The binder covers a patch on a HIT domain-containing protein from Thermoplasmatales, where loops and strands near the N-terminus lie beside a helix from the C-terminal end. The patch offers both hydrophobic side chains and exposed backbone groups. All complexes here are computer models, and the outcomes drawn from them are predictions, not measurements.

Target: MYDETCVFCREIANKGNAAFVYGNSNILAFMDNAPIEEGHVLVIPRNHYENIYDVDKDIYLELQLAVKRIAIAIRETLKTDGLNIGQNNGRVANQMVMHYHVHIIPRYYRKKINWERETARIDDLEIIATRIRAGIKEVEL

Starting binder, a nanobody: QLQLVESGGGLVQAGGSMRLSCAASRNTEFYNMGWHRQAPGKQRELVAKILIGIADYADSVKGRFTISRDNTKNTVYLQMNSLKVEDTAVYYCAARTGTSSDPYWGQGTQVTVSS

Computed backbone of the complex, before any changes:
Amino acid sequence: MYDETCVFCREIANKGNAAFVYGNSNILAFMDNAPIEEGHVLVIPRNHYENIYDVDKDIYLELQLAVKRIAIAIRETLKTDGLNIGQNNGRVANQMVMHYHVHIIPRYYRKKINWERETARIDDLEIIATRIRAGIKEVEL
Amino acid sequence: QLQLVESGGGLVQAGGSMRLSCAASRNTEFYNMGWHRQAPGKQRELVAKILIGIADYADSVKGRFTISRDNTKNTVYLQMNSLKVEDTAVYYCAARTGTSSDPYWGQGTQVTVSS
Repeated sequence: MYDETCVFCREIANKGNAAFVYGNSNILAFMDNAPIEEGHVLVIPRNHYENIYDVDKDIYLELQLAVKRIAIAIRETLKTDGLNIGQNNGRVANQMVMHYHVHIIPRYYRKKINWERETARIDDLEIIATRIRAGIKEVEL
Repeated sequence: QLQLVESGGGLVQAGGSMRLSCAASRNTEFYNMGWHRQAPGKQRELVAKILIGIADYADSVKGRFTISRDNTKNTVYLQMNSLKVEDTAVYYCAARTGTSSDPYWGQGTQVTVSS
């Protein structure tokens, strides 16, 4: 349920130290603070599950629906040319935080991919999050 | 700039009830909203917080206090029941956004519980 050694449990689920775009008692979604691209979002179960093998079936299903809703909103609000949606399960697959999460990464034709992830300013993240939150309210699934 | 305005404080007898309100100048749906209190001669302490539908309480108030939120009114409430003299304090509303170390604070409202 809660793992005090997990940075997502401590900082996101407990303290709310994130620029959130979506949430309820089961699912949280927030801006990645070292984004691959502007608008990079992480979607997590609120409770602690390490990876896809651990996550509850009903939580997993709800999370995937949230991913779809958020993806549509990002495309519409940020005018993306594409999206990468992915997850890493296990350290050998480059999972760095052992709390199940799905990445939604905006892509643009005219932007060079910067794999050197730079820490974003929290104020900038809040601005983007506010736009995405407004877009999410307009999505019909 | 987010502004928070508390109301509902005052004088109440021990065993009584009181509801505090915290009106925000804008939507705080995704904020970590909380009530803190500071009794005379003591440090400010967290009383209750609510983050996206999940409430958490200090041990001293569990079962007696309830935090709730009305997003249509941008208002957070603290329902205080079975009040004790020890609950006498200035109560502050706080809002935390993102990873900022500086929460937004209200001006506070006095709650005095008399025996």

Residues are numbered sequentially along each chain, not by an antibody scheme. Every mutation is in the binder and is made on the template, meaning the best design so far.

I52Y changes a CDR2 isoleucine that rests against target F20, G23, N24 and L28 and hydrogen-bonds through its backbone to R46. Flagging I52Y: probably much looser than the template. The variant cannot be placed reliably on the target. The ring or its polar hydroxyl may suit this partly hydrophobic site poorly.

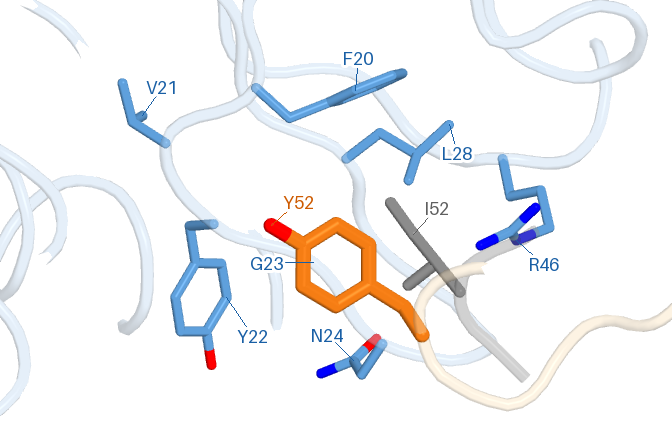
I52Y near target F20, G23, N24 and L28, with the old side chain gray, the new one orange and target residues blue. These views use one predicted model apiece and draw its polar contacts as dashes; some don't hold up in repeat predictions, and the text doesn't count them.

N32Y/K49L replaces two hydrogen-bonding residues: N32 in CDR1 reaches the backbone of target K15, and K49 in CDR2 reaches the backbone and side chain of target N14. When the pair is modeled, the complex is strongly destabilized. No dependable binding mode emerges. Lost polar bonds are a plausible cause, though the two mutations cannot be separated here.

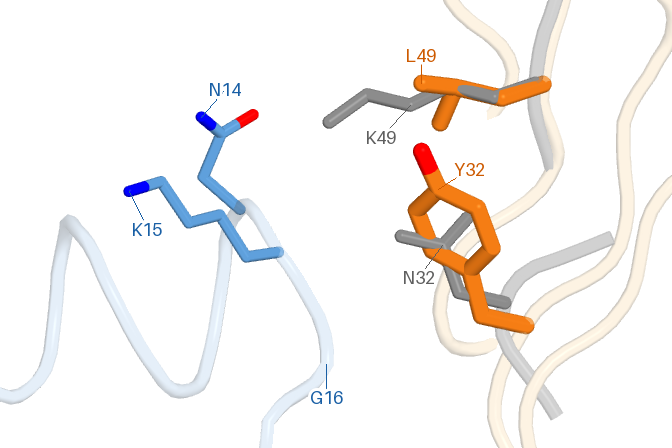
N32Y/K49L laid onto the template's pose, beside target N14, K15 and G16.

L51W enlarges a CDR2 leucine that touches target G16 and makes a backbone hydrogen bond to R46. The predicted effect on binding is strongly negative. The new contacts are uncertain, but an indole may be too bulky so close to the target's loop.

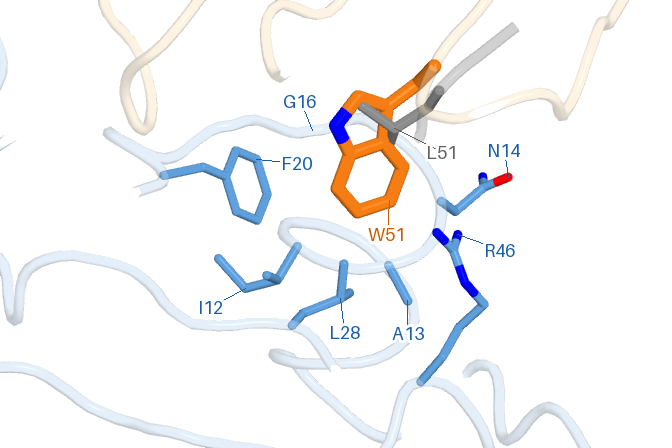
L51W among target N14, G16, F20 and R46.

K49L alone changes the lysine bonded to target N14. Flagging K49L: probably far looser than the template. The model settles on no clear arrangement, likely because a leucine side chain cannot donate hydrogen bonds. This mutation could account for the loss with N32Y/K49L, leaving the effect of N32Y unknown.

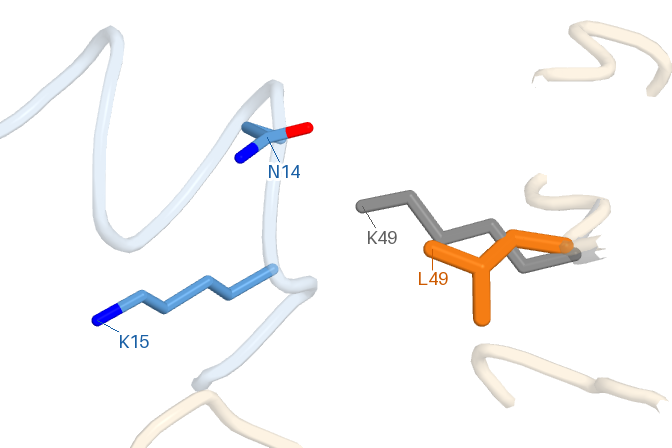
K49L laid onto the template's pose, beside target N14 and K15.

T97D puts an acid in CDR3, where threonine only grazes target E126. When it is modeled, the complex is greatly destabilized. The binder's placement becomes doubtful. Repulsion between the two carboxylates could explain why so marginal a position matters.

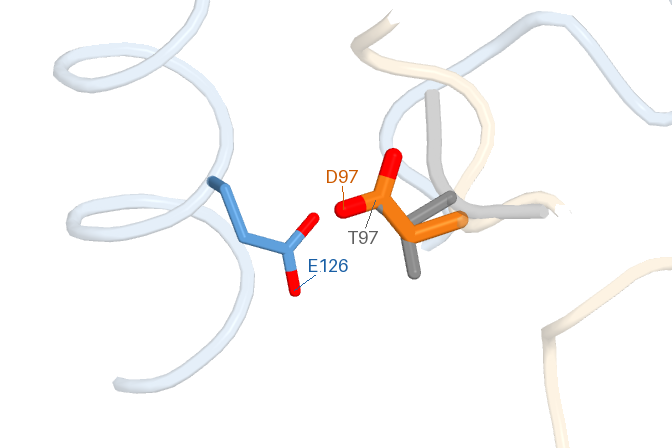
T97D next to target E126.

I52W puts the largest aromatic side chain where isoleucine meets target F20, G23, N24 and L28. Its computed effect on binding is sharply negative. No trustworthy contacts can be read, and the fused rings may simply exceed the available space.

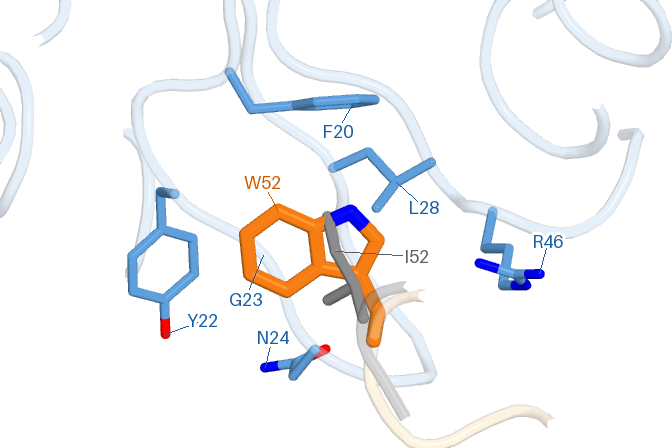
I52W with target F20, Y22, G23, N24 and L28.

K49Y/G98T alters the lysine at target N14 and a CDR3 glycine that bonds backbone to backbone with target A18. Flagging this pair: probably much looser than the template. The docking is unresolved. Tyrosine may not reproduce the lysine's bonds, and a branched threonine may distort CDR3.

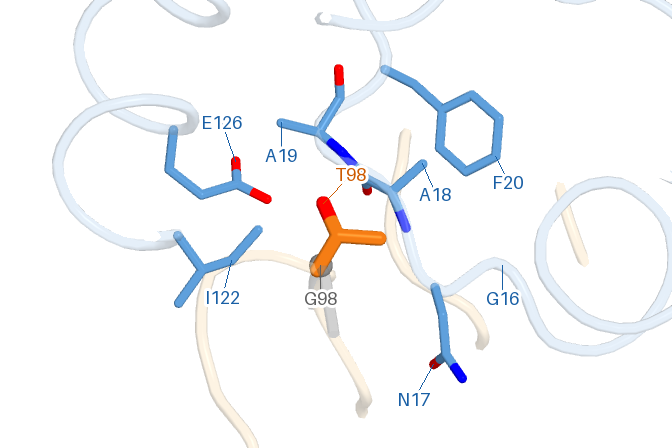
G98T laid onto the template's pose, near target N17, A18 and E126.

L51F swaps the leucine beside target G16 for a phenyl ring. In the model, the complex is heavily destabilized. Its geometry is unreliable, but the shared result with tryptophan suggests that shape matters here as well as hydrophobicity.

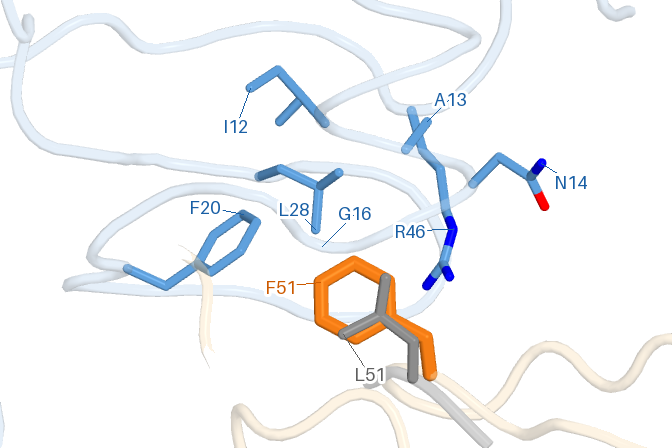
L51F among target N14, G16, F20 and R46.

N32G/T99R removes the side chain bonded to the target's K15 backbone and replaces a CDR3 threonine lying against target N17 and I122. The expected effect on binding is negative, though less severe than for the preceding variants. The binder has no well-defined position. A lost hydrogen bond, a crowded arginine or both could be responsible.

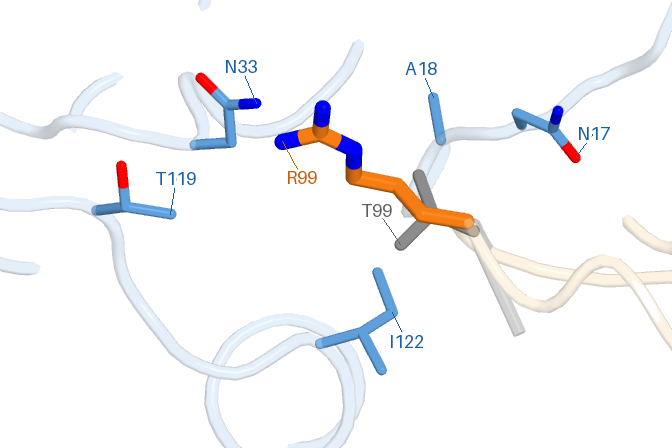
T99R near target N17, A18, T119 and I122.

I52D brings a charge to the isoleucine's spot against target F20 and L28. Flagging I52D: probably far looser than the template. No credible complex forms in the model, presumably because burying a carboxylate against nonpolar side chains is costly.

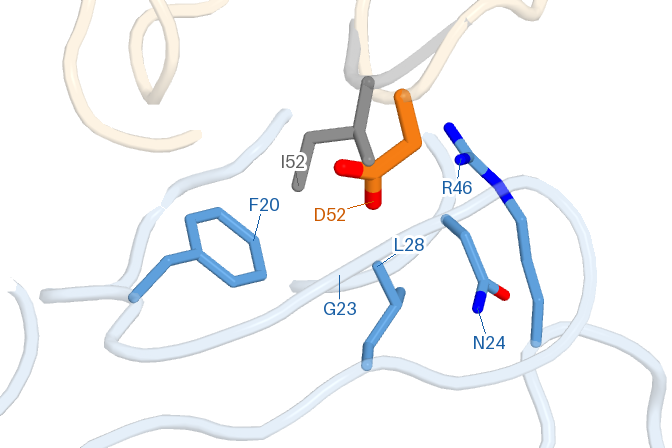
I52D laid onto the template's pose, by target F20, G23, N24 and L28.

G98E/T99Q lengthens neighboring CDR3 residues, the first bonded to target A18 and the second touching N17 and I122. When both are modeled, the complex is severely destabilized. The new contacts cannot be assigned. Either longer side chain might push the loop away from the target's backbone.

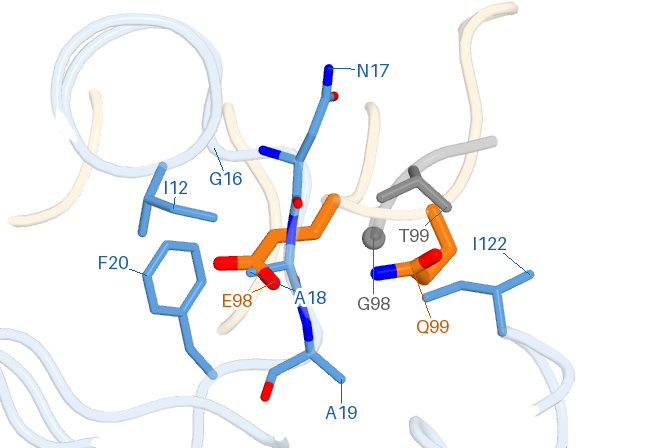
G98E/T99Q laid onto the template's pose, near target N17, A18 and I122.

L51R/G98I changes the leucine at target G16 together with the glycine at target A18. The predicted effect on binding is strongly negative. The binder's orientation is uncertain. Both mutations add bulk near target backbone, so crowding is plausible at either site.

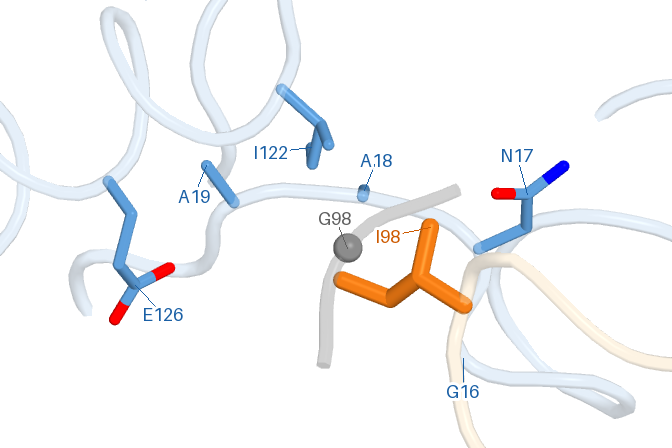
G98I with target G16, N17, A18 and E126.

L51Y/I54Y puts two tyrosines in CDR2, where leucine touches target G16 and isoleucine leans on target R46. Flagging this pair: probably much looser than the template. No reliable interface appears. The earlier aromatics at position 51 make L51Y a suspect, while I54Y cannot be judged separately.

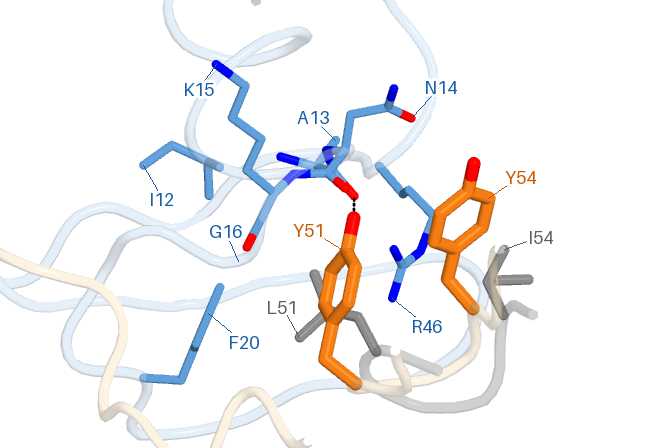
L51Y/I54Y around target N14, G16, F20 and R46.

I52F sets a phenyl ring where isoleucine contacts target F20, G23, N24 and L28. When it is modeled, the complex is stabilized, and this variant becomes the template. F52 keeps those neighbors, although its backbone bond to target R46 is absent, and binder L51 shifts from target G16 to F20. Phenylalanine probably fills the site more fully, without tyrosine's hydroxyl or tryptophan's width.

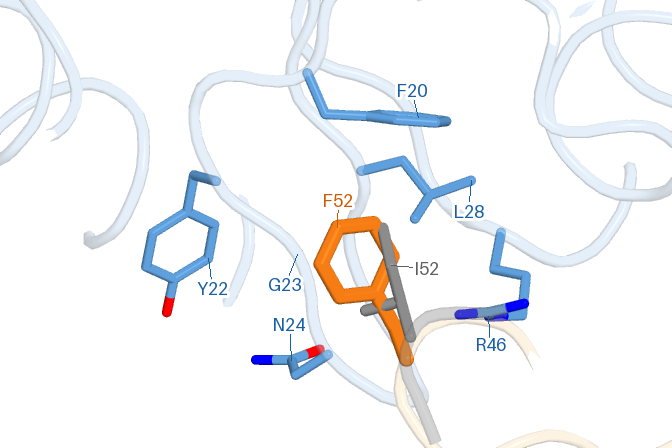
I52F with target F20, Y22, G23, N24 and L28.

L51E/G98Y replaces the leucine now against target F20 and the glycine whose backbone bonds to target A18 and E126. The computed effect on binding is strongly negative. The variant finds no convincing fit. A charge beside target F20 or a large ring in CDR3 could each be disruptive.

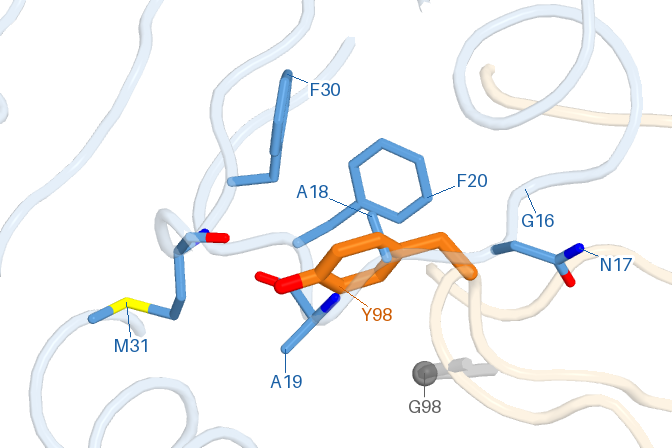
G98Y laid onto the template's pose, near target N17, A18, A19 and F20.

F30Y adds a hydroxyl to the CDR1 ring that lies against target F20, V21, Y22 and R133. Flagging F30Y: probably tighter than the template, so it is carried forward with I52F. Y30 retains target F20, V21 and R133, while target Y22 now meets binder F52, and binder T99 loses target I122. A polar tip may suit the neighborhood of R133, but the contacts do not clearly explain the gain.

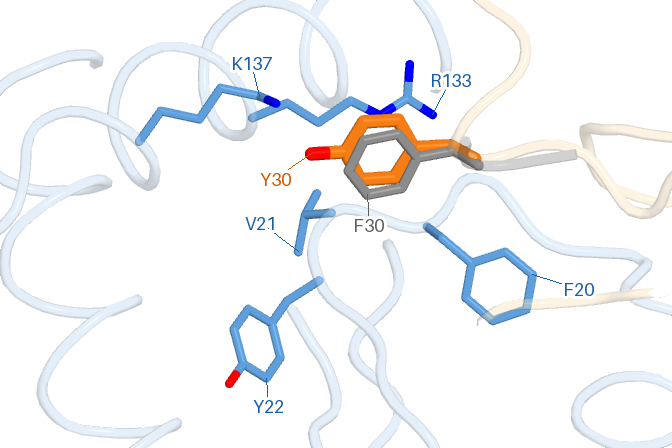
F30Y beside target F20, V21, Y22, R133 and K137.

F52S shrinks the residue that spans target F20, Y22, G23, N24 and L28 and, in this template, again bonds through its backbone to R46. When it is modeled, the complex is greatly destabilized, and F52 stays. The binding mode is unclear. Serine is likely too small and polar to replace the ring's packing.

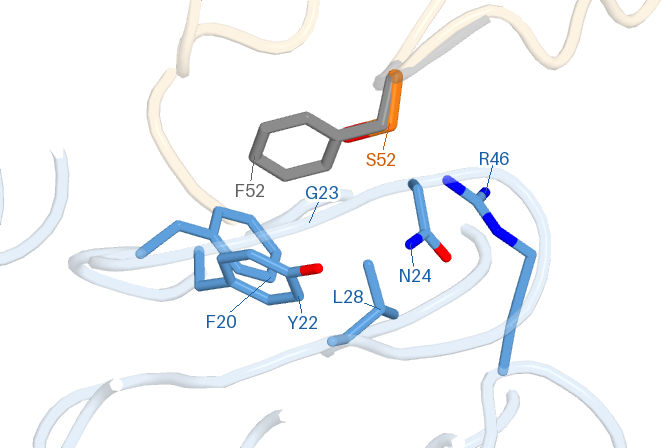
F52S laid onto the template's pose, by target F20, Y22, N24 and L28.

I54V/R96Q trims the isoleucine against target S25 and R46 and neutralizes a CDR3 arginine that only brushes target K15, G16 and N17. The predicted effect on binding is positive, and both mutations are kept. V54 holds the same partners, and Q96 hydrogen-bonds to target N17. Binder T99 regains target I122, while F52 loses its backbone bond to target R46. The new bond or less positive charge near K15 may help, but neither mutation is tested alone.

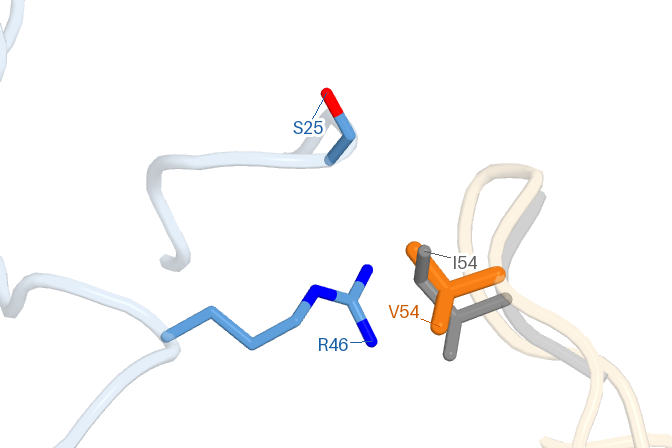
I54V next to target S25 and R46.

The best design overall carries F30Y/I52F/I54V/R96Q. Its interface is modeled with confidence, and it is predicted to bind far better than the start.

Final binder: QLQLVESGGGLVQAGGSMRLSCAASRNTEYYNMGWHRQAPGKQRELVAKILFGVADYADSVKGRFTISRDNTKNTVYLQMNSLKVEDTAVYYCAAQTGTSSDPYWGQGTQVTVSS

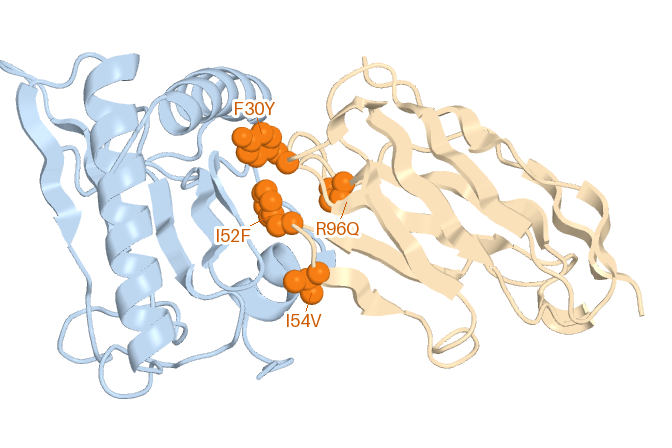
The whole final complex, with the target pale blue, the binder pale orange and the side chains that differ from the start as orange spheres.

Against this target, the predictions favor a closely fitted hydrophobic cluster around target F20, formed by binder positions 30, 51 and 52. Position 52 does best with phenylalanine, ahead of isoleucine, whereas tyrosine, tryptophan, aspartate and serine all fare much worse. Position 30 prefers tyrosine to phenylalanine, so the same hydroxyl can help at one site and hurt at another. Position 51 is best left as leucine, and valine serves at 54, at least alongside Q96.

Around that cluster, the models favor polar side chains that bond to the target's N14 to N17 stretch: lysine at binder position 49, with less direct support for asparagine at 32 and glutamine at 96. On the target's helix, binder E29 forms a salt bridge with K137, binder Y31 hydrogen-bonds to E126, and binder T99 rests against I122 and E126. The predictions argue against aromatics at 51, leucine at 49 and an acid at 97. Keeping glycine at 98 also looks prudent, although every replacement there comes with a second mutation.